# A nanobody against a Chloroflexota retroviral aspartyl protease

Target, a retroviral aspartyl protease from Chloroflexota: MGTFTVSLTVGNLETGATETVNALVDTGATYSMIPASVLERIGITPTRSRRLRIASGERVERQTALAFFETEGYEGEARVVFGPEGLYLLGATALEDMLLVVDPVSKRLVPEESLLT

Starting nanobody, with each chain numbered sequentially: QVQLQESGGGLVQAGGSLRLSCAASGSSEPFALMGWYRQAPGKQRELVAVIYNGWINYADSVKGRFTISRDNAKNTVYLQMDSLRPEDTAVYYCNAADDLLVLPEYWGQGTQVTVSS

The two are predicted to dock like this:
Amino acid sequence: MGTFTVSLTVGNLETGATETVNALVDTGATYSMIPASVLERIGITPTRSRRLRIASGERVERQTALAFFETEGYEGEARVVFGPEGLYLLGATALEDMLLVVDPVSKRLVPEESLLT
Amino acid sequence: QVQLQESGGGLVQAGGSLRLSCAASGSSEPFALMGWYRQAPGKQRELVAVIYNGWINYADSVKGRFTISRDNAKNTVYLQMDSLRPEDTAVYYCNAADDLLVLPEYWGQGTQVTVSS
């Protein structure tokens, strides 16, 4: 499980409002997680609850919305979970939509095409 | 039955140090997320520090003065508080979660820290 941080811009797809955060890249997390206060500050409101599997194997419901994501000039849209204060995660679905993958050796995000050599 | 028990609070002079401990019981696995929050009288609970799979985040007001750490063998998280100031006076709460997506989170009962000038 590669762990490192990147500068991540999160945005409201309707208004274009954004905020840039330092996020932990966690390919083990299906969805990105951003503090509810940040999402609310840029006007993102919950649009869909999702049942998510926890480590115990049980499922819980969490509030989610679609958001804009950008890092290192790569953009995408993905579902984000409204999370606790202090924790910023960039998860697998956002990376896939941005066409980015983790290089575990260098601990960096690289474009998906760099794996076709 | 997960239970979190804080200890190490007390009265200390400004400039002094305290080390808080939070022991978790009732879980066979280390928590993915552990952290410390605090609440001063009449204020909302605020983040102090969080640790997730080795990644650490601090509130700006405590960076450079506080250090979070954990001992997975003892299922315990610590908060070393140095260079204490009167504005650090609060009840300090331990927080833990099995997974980033787990709700409800587990909380301790709190330990009082009072910093006198």

All structures and binding outcomes here are computed, and none has been measured.

## The edge of CDR2

What happens to binding with G54D in the binder's CDR2?

Result: predicted binding is roughly unchanged. Glycine has no lasting contact, and aspartate only grazes the target's T3. The starting design remains the reference, the best so far, against which each candidate is built and judged.

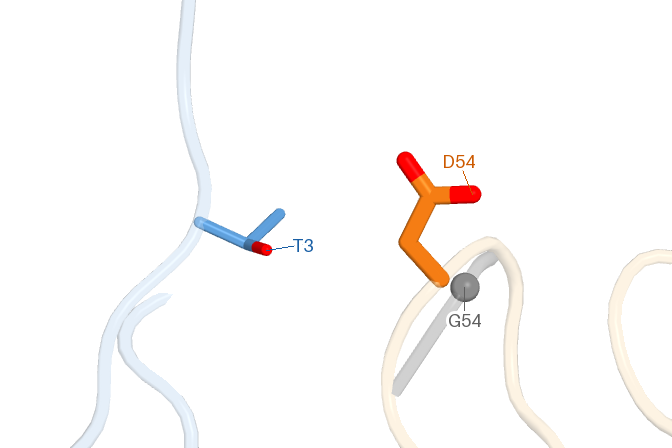
G54D near target T3, with the old side chain gray, the new one orange and target residues blue. Only one of the repeated predictions is pictured each time, with dashes for its possible hydrogen bonds; the text counts only contacts that most of the models share.

Will V50T/N53S, also in CDR2, bind worse?

Result: yes, it is predicted to. The model cannot place this candidate reliably, and it is dropped. Binder V50 only brushes target G86 and N53 has no steady partner, so their contacts hardly explain the loss.

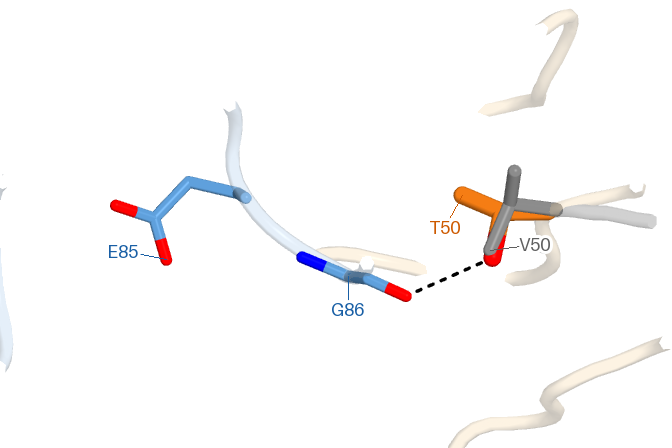
V50T with target E85 and G86.

## CDR3 and the CDR2 aromatics

Is L100V/V102L/P104E in CDR3 enhancing, neutral or detrimental?

Result: enhancing, by prediction, and it becomes the reference. Valine 100 keeps leucine's packing against target M33 and L87 but loses L89 and a backbone hydrogen bond to R62. Binder position 102 still meets target I54, which binder L101 now reaches too, while 104 stays uninvolved. The hydrophobic side chains may fit together better, though no single mutation can be credited.

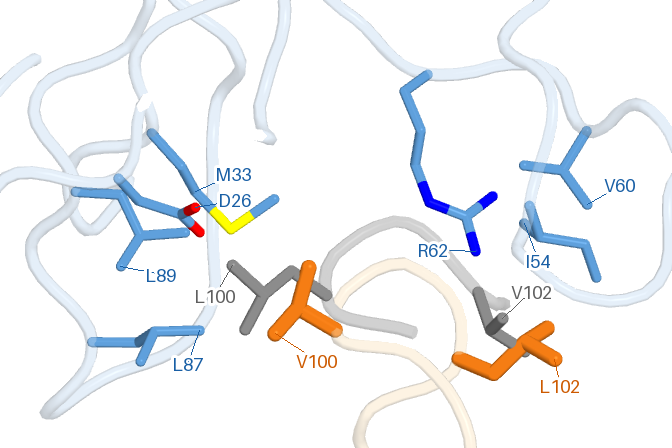
L100V and V102L among target M33, I54, R62, L87 and L89.

Does G54D/L103P favour binding or disfavour it?

Result: the model favours it, and both mutations carry forward. Binder position 54 has no steady contact, 103 rests against target P84 as either residue, and binder L101 loses target M33. Since G54D was neutral earlier, proline may help by stiffening CDR3, but it is not tested alone.

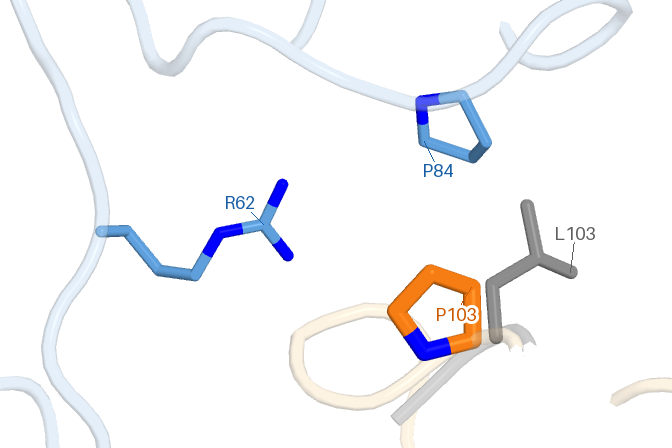
L103P with target R62 and P84.

Is Y52T/W55M/D99I a good idea for binding?

Result: no, predicted binding drops sharply, with no dependable pose. In the reference, binder Y52 and W55 cover the target's hydrophobic patch around L24, and Y52 hydrogen-bonds to target D26. Binder D99 lies against target I54 and hydrogen-bonds to the A55 backbone. Any of these could be what is missed.

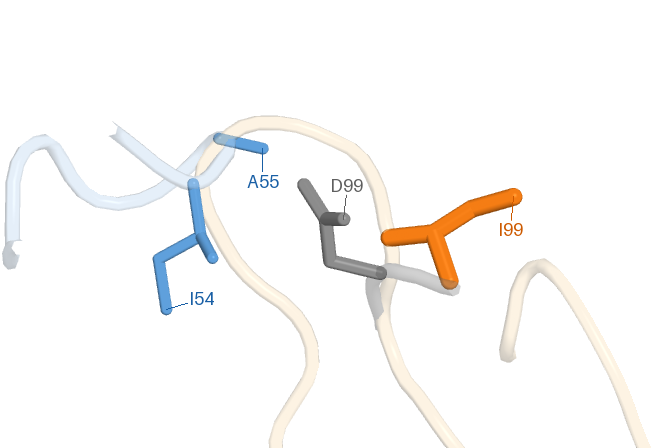
D99I laid onto the reference pose, beside target I54 and A55.

Could D99W alone boost affinity?

Result: no, it is expected to reduce affinity greatly, and again no reliable pose emerges. This isolates binder position 99. A bulky indole probably cannot replace the short, polar aspartate against the target's A55 backbone.

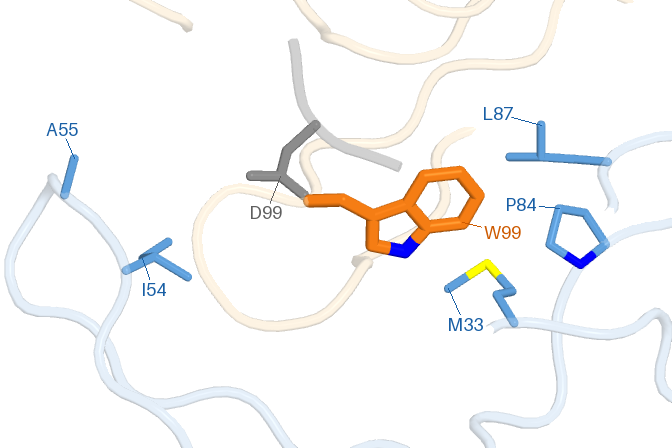
D99W near target I54, A55 and P84.

What happens if we make I56T in CDR2?

Result: predicted binding improves, giving a new reference. Neither residue holds a target contact, and binder L33 loses its packing on target L87, so the contacts leave this gain unexplained.

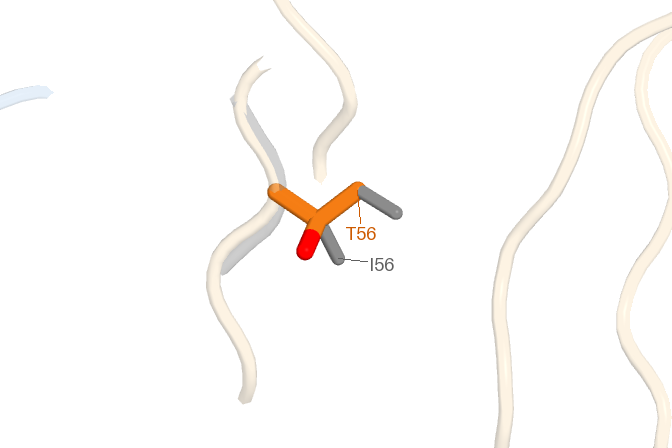
I56T, with no target residue close enough to draw.

Is Y52N/W55S/N57L/P103R going to bind worse?

Result: yes, far worse in the model, which finds no convincing placement. Small polar residues replace the binder rings covering target L24 and L87. Leucine cannot make a side-chain hydrogen bond where N57 meets the target's G86 backbone, and arginine replaces the proline against target P84. The blame cannot be divided.

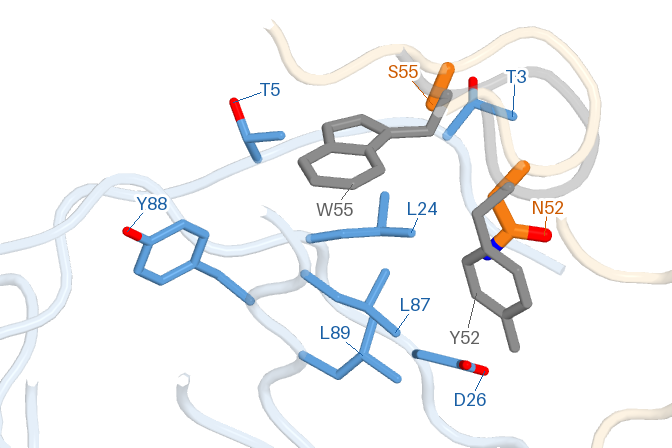
W55S and Y52N laid onto the reference pose, near target L24, D26, L87 and L89.

## Around binder positions 55 and 97

How would you classify S28K/W55Y/A97Y: enhancing, neutral or detrimental?

Result: detrimental, as computed. Tyrosine 55 keeps tryptophan's contacts with target L24 and L87 and adds T5. In CDR3, Y97 reaches target P84, which alanine does not, while K28 in CDR1 finds no partner. However, binder Y52 loses target D26 and L89, and framework L47 loses target E85, which may outweigh the gains.

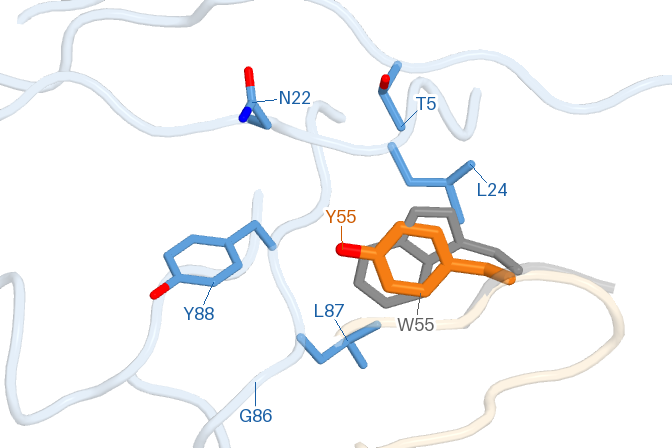
W55Y with target T5, L24 and L87.

Does F31M/W55Y/A97Y favour binding?

Result: predicted binding seems to move neither way. Binder position 31 in CDR1 stays out of contact. Y97 again meets target P84, and Y55 adds a hydrogen bond to the target's N22 backbone. Binder Y52 keeps target L89 this time but still loses D26, so gains and losses may cancel.

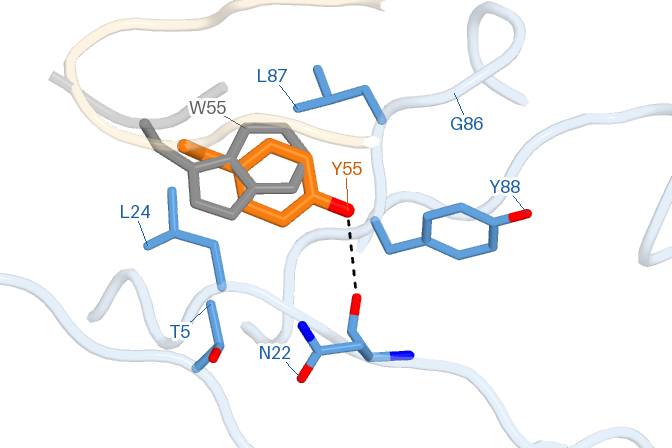
W55Y with target T5, N22, L24 and L87.

What about W55Y by itself: good idea or bad?

Result: neither, as modelled binding holds steady and the reference stands. Tyrosine covers target L24 and L87, adds T5 and hydrogen-bonds to the G86 backbone. Either aromatic ring appears to serve.

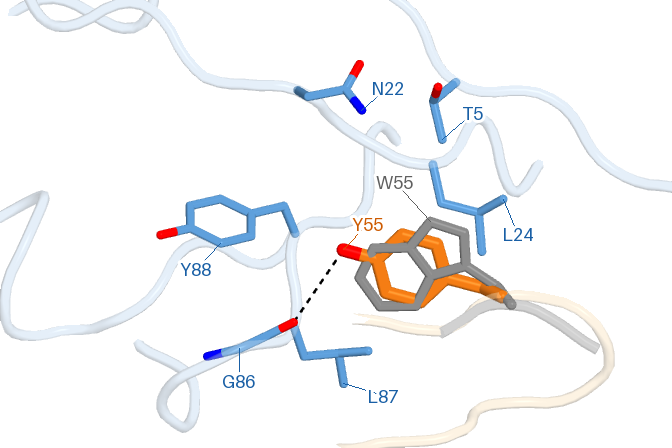
W55Y with target T5, L24, G86 and L87.

Could N53K/W55Y/A97Y/D98L boost affinity?

Result: yes, a boost is predicted, and this becomes the reference. Where N53 had no partner, binder K53 forms a salt bridge with target D26, which loses its hydrogen bond to binder Y52. The new tyrosines pack as before, and binder L101 regains target M33. Because the tyrosine pair has not helped previously, the salt bridge is a plausible cause, though D98L, which makes no steady contact, may contribute.

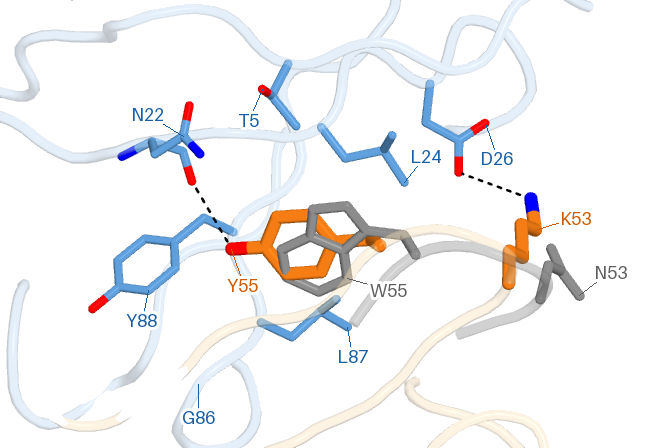
W55Y and N53K with target N22, L24, D26 and L87.

## Across the binding loops

What happens to binding with Y52S/Y97R/L101T?

Result: it becomes much weaker in the prediction. Serine 52 gives up the packing on target L24, L87 and L89, and the neighbouring K53 salt bridge disappears. Threonine 101 keeps target L52 but loses M33 and I54, while arginine 97 still meets P84. Stripping hydrophobic surface from both loops is the likely cost.

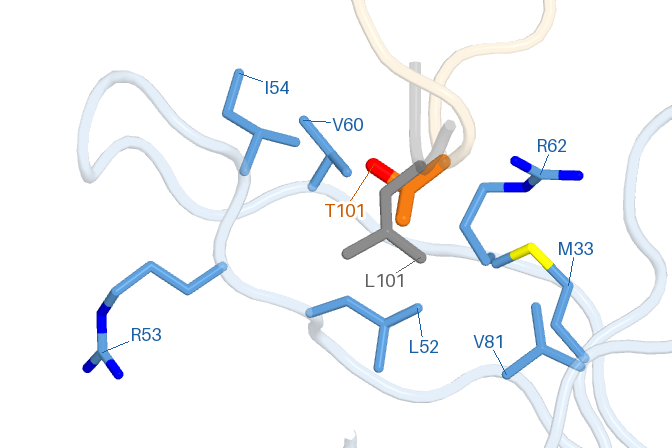
L101T with target M33, L52, I54 and R62.

Will Y52R/Y55W/L102F bind worse?

Result: yes, much worse by prediction, with no trustworthy pose. Tryptophan has already served at binder position 55. Suspicion therefore falls on putting a charge against the target's leucines at position 52, or a larger ring against target I54 at position 102.

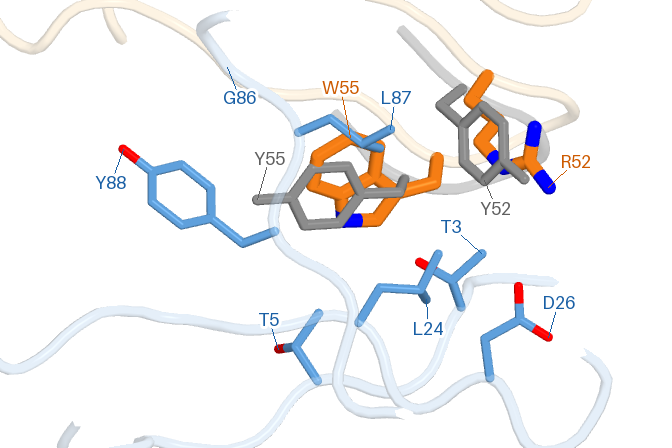
Y55W and Y52R with target L24, D26, L87 and L89.

Is Y97Q/D99E/V100L enhancing, neutral or detrimental?

Result: detrimental, the model suggests. Leucine 100 keeps valine's contacts, but glutamine 97 only skims target P84. Glutamate 99 barely reaches target I54 and A55 and loses the hydrogen bond, hinting that aspartate's length matters as well as its charge.

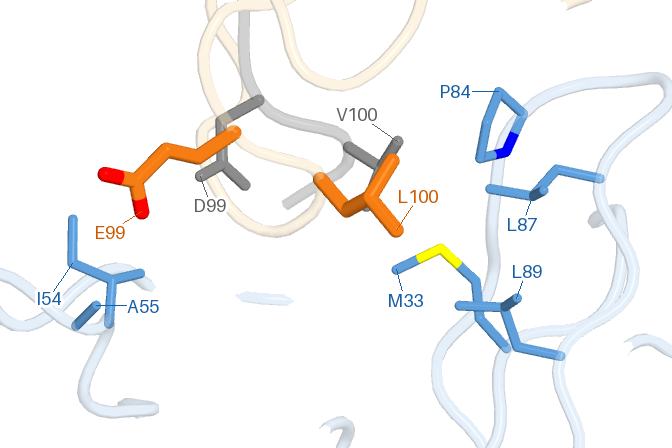
V100L and D99E with target M33, I54, A55 and L87.

Does D99Y/L101V/L102Y favour or disfavour binding?

Result: it strongly disfavours predicted binding. Tyrosine 99 still lies against target I54 but lacks the bond to A55. The shorter valine 101 loses target M33, and tyrosine 102 shifts from target I54 to V60. Given D99W, losing the aspartate is a reasonable suspect.

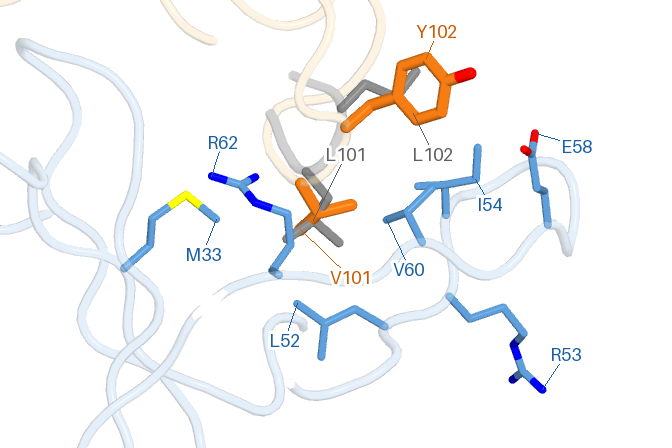
L101V and L102Y with target M33, L52, I54 and V60.

Is S28K alone a good idea or a bad one?

Result: neither, since computed binding barely moves, and it is not kept. Binder position 28 has no steady target contact as serine or lysine.

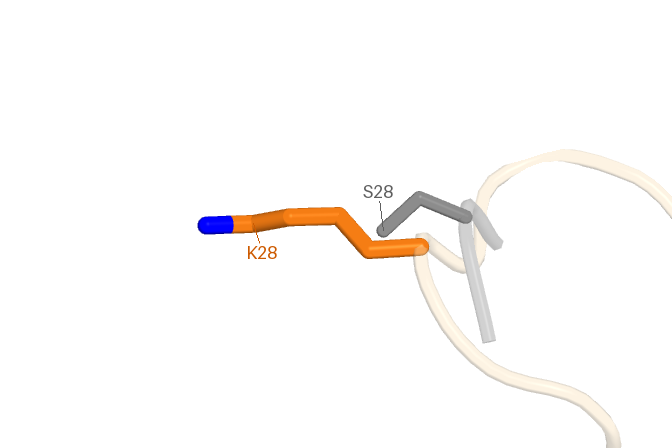
S28K, with no target residue near enough to show.

Could D54H/V100Y strengthen binding?

Result: no, it is expected to weaken it. Binder D54 hydrogen-bonds to target T3 in this reference, whereas histidine merely grazes target M1. Tyrosine 100 keeps target M33 and reaches A29, Y31 and L89, but gives up L87 and the backbone bond to R62. Binder D99 also loses its bond to target A55, so the ring may be displacing CDR3.

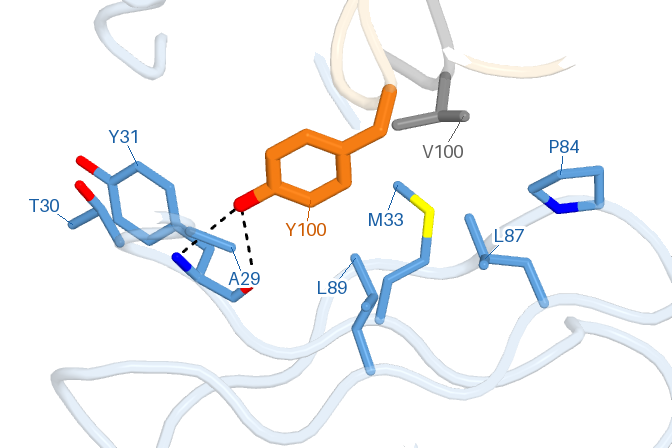
V100Y among target A29, Y31, M33, L87 and L89.

## The whole interface

The best design is the reference set by N53K/W55Y/A97Y/D98L, which also carries L100V/V102L/P104E, G54D/L103P and I56T. It has a confidently modelled interface and is predicted to bind far better than the start.

Final sequence: QVQLQESGGGLVQAGGSLRLSCAASGSSEPFALMGWYRQAPGKQRELVAVIYKDYTNYADSVKGRFTISRDNAKNTVYLQMDSLRPEDTAVYYCNAYLDVLLPEEYWGQGTQVTVSS

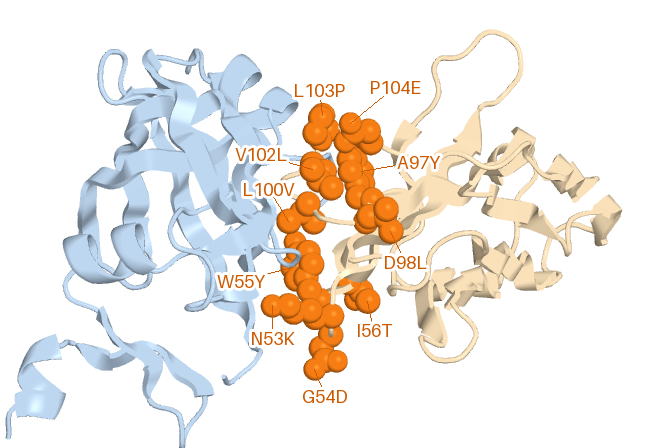
The final complex, with the target pale blue, the binder pale orange and side chains that differ from the start as orange spheres.

The predictions favour hydrophobic cover from both CDR2 and CDR3, edged by polar contacts. In CDR2, keep Y52 and an aromatic residue at 55 over the target's L24, L87 and L89. Around them, the best design pairs binder K53 with target D26, D54 with T3, and N57 with the G86 backbone.

In CDR3, the strongest evidence supports aspartate at 99, bonded to the target's A55 backbone. Aliphatic residues follow: binder V100 on target M33 and L87, L101 on M33, L52 and I54, and L102 on I54. Binder Y97 covers target P84, though its own benefit is unproven. Keep T56 too, which helps in the model without a steady contact.

Avoid replacing D99 or Y52, shrinking L101, or putting rings at 100 or 102. Apart from D99W, these warnings rest on combined mutations, so they are less certain individually.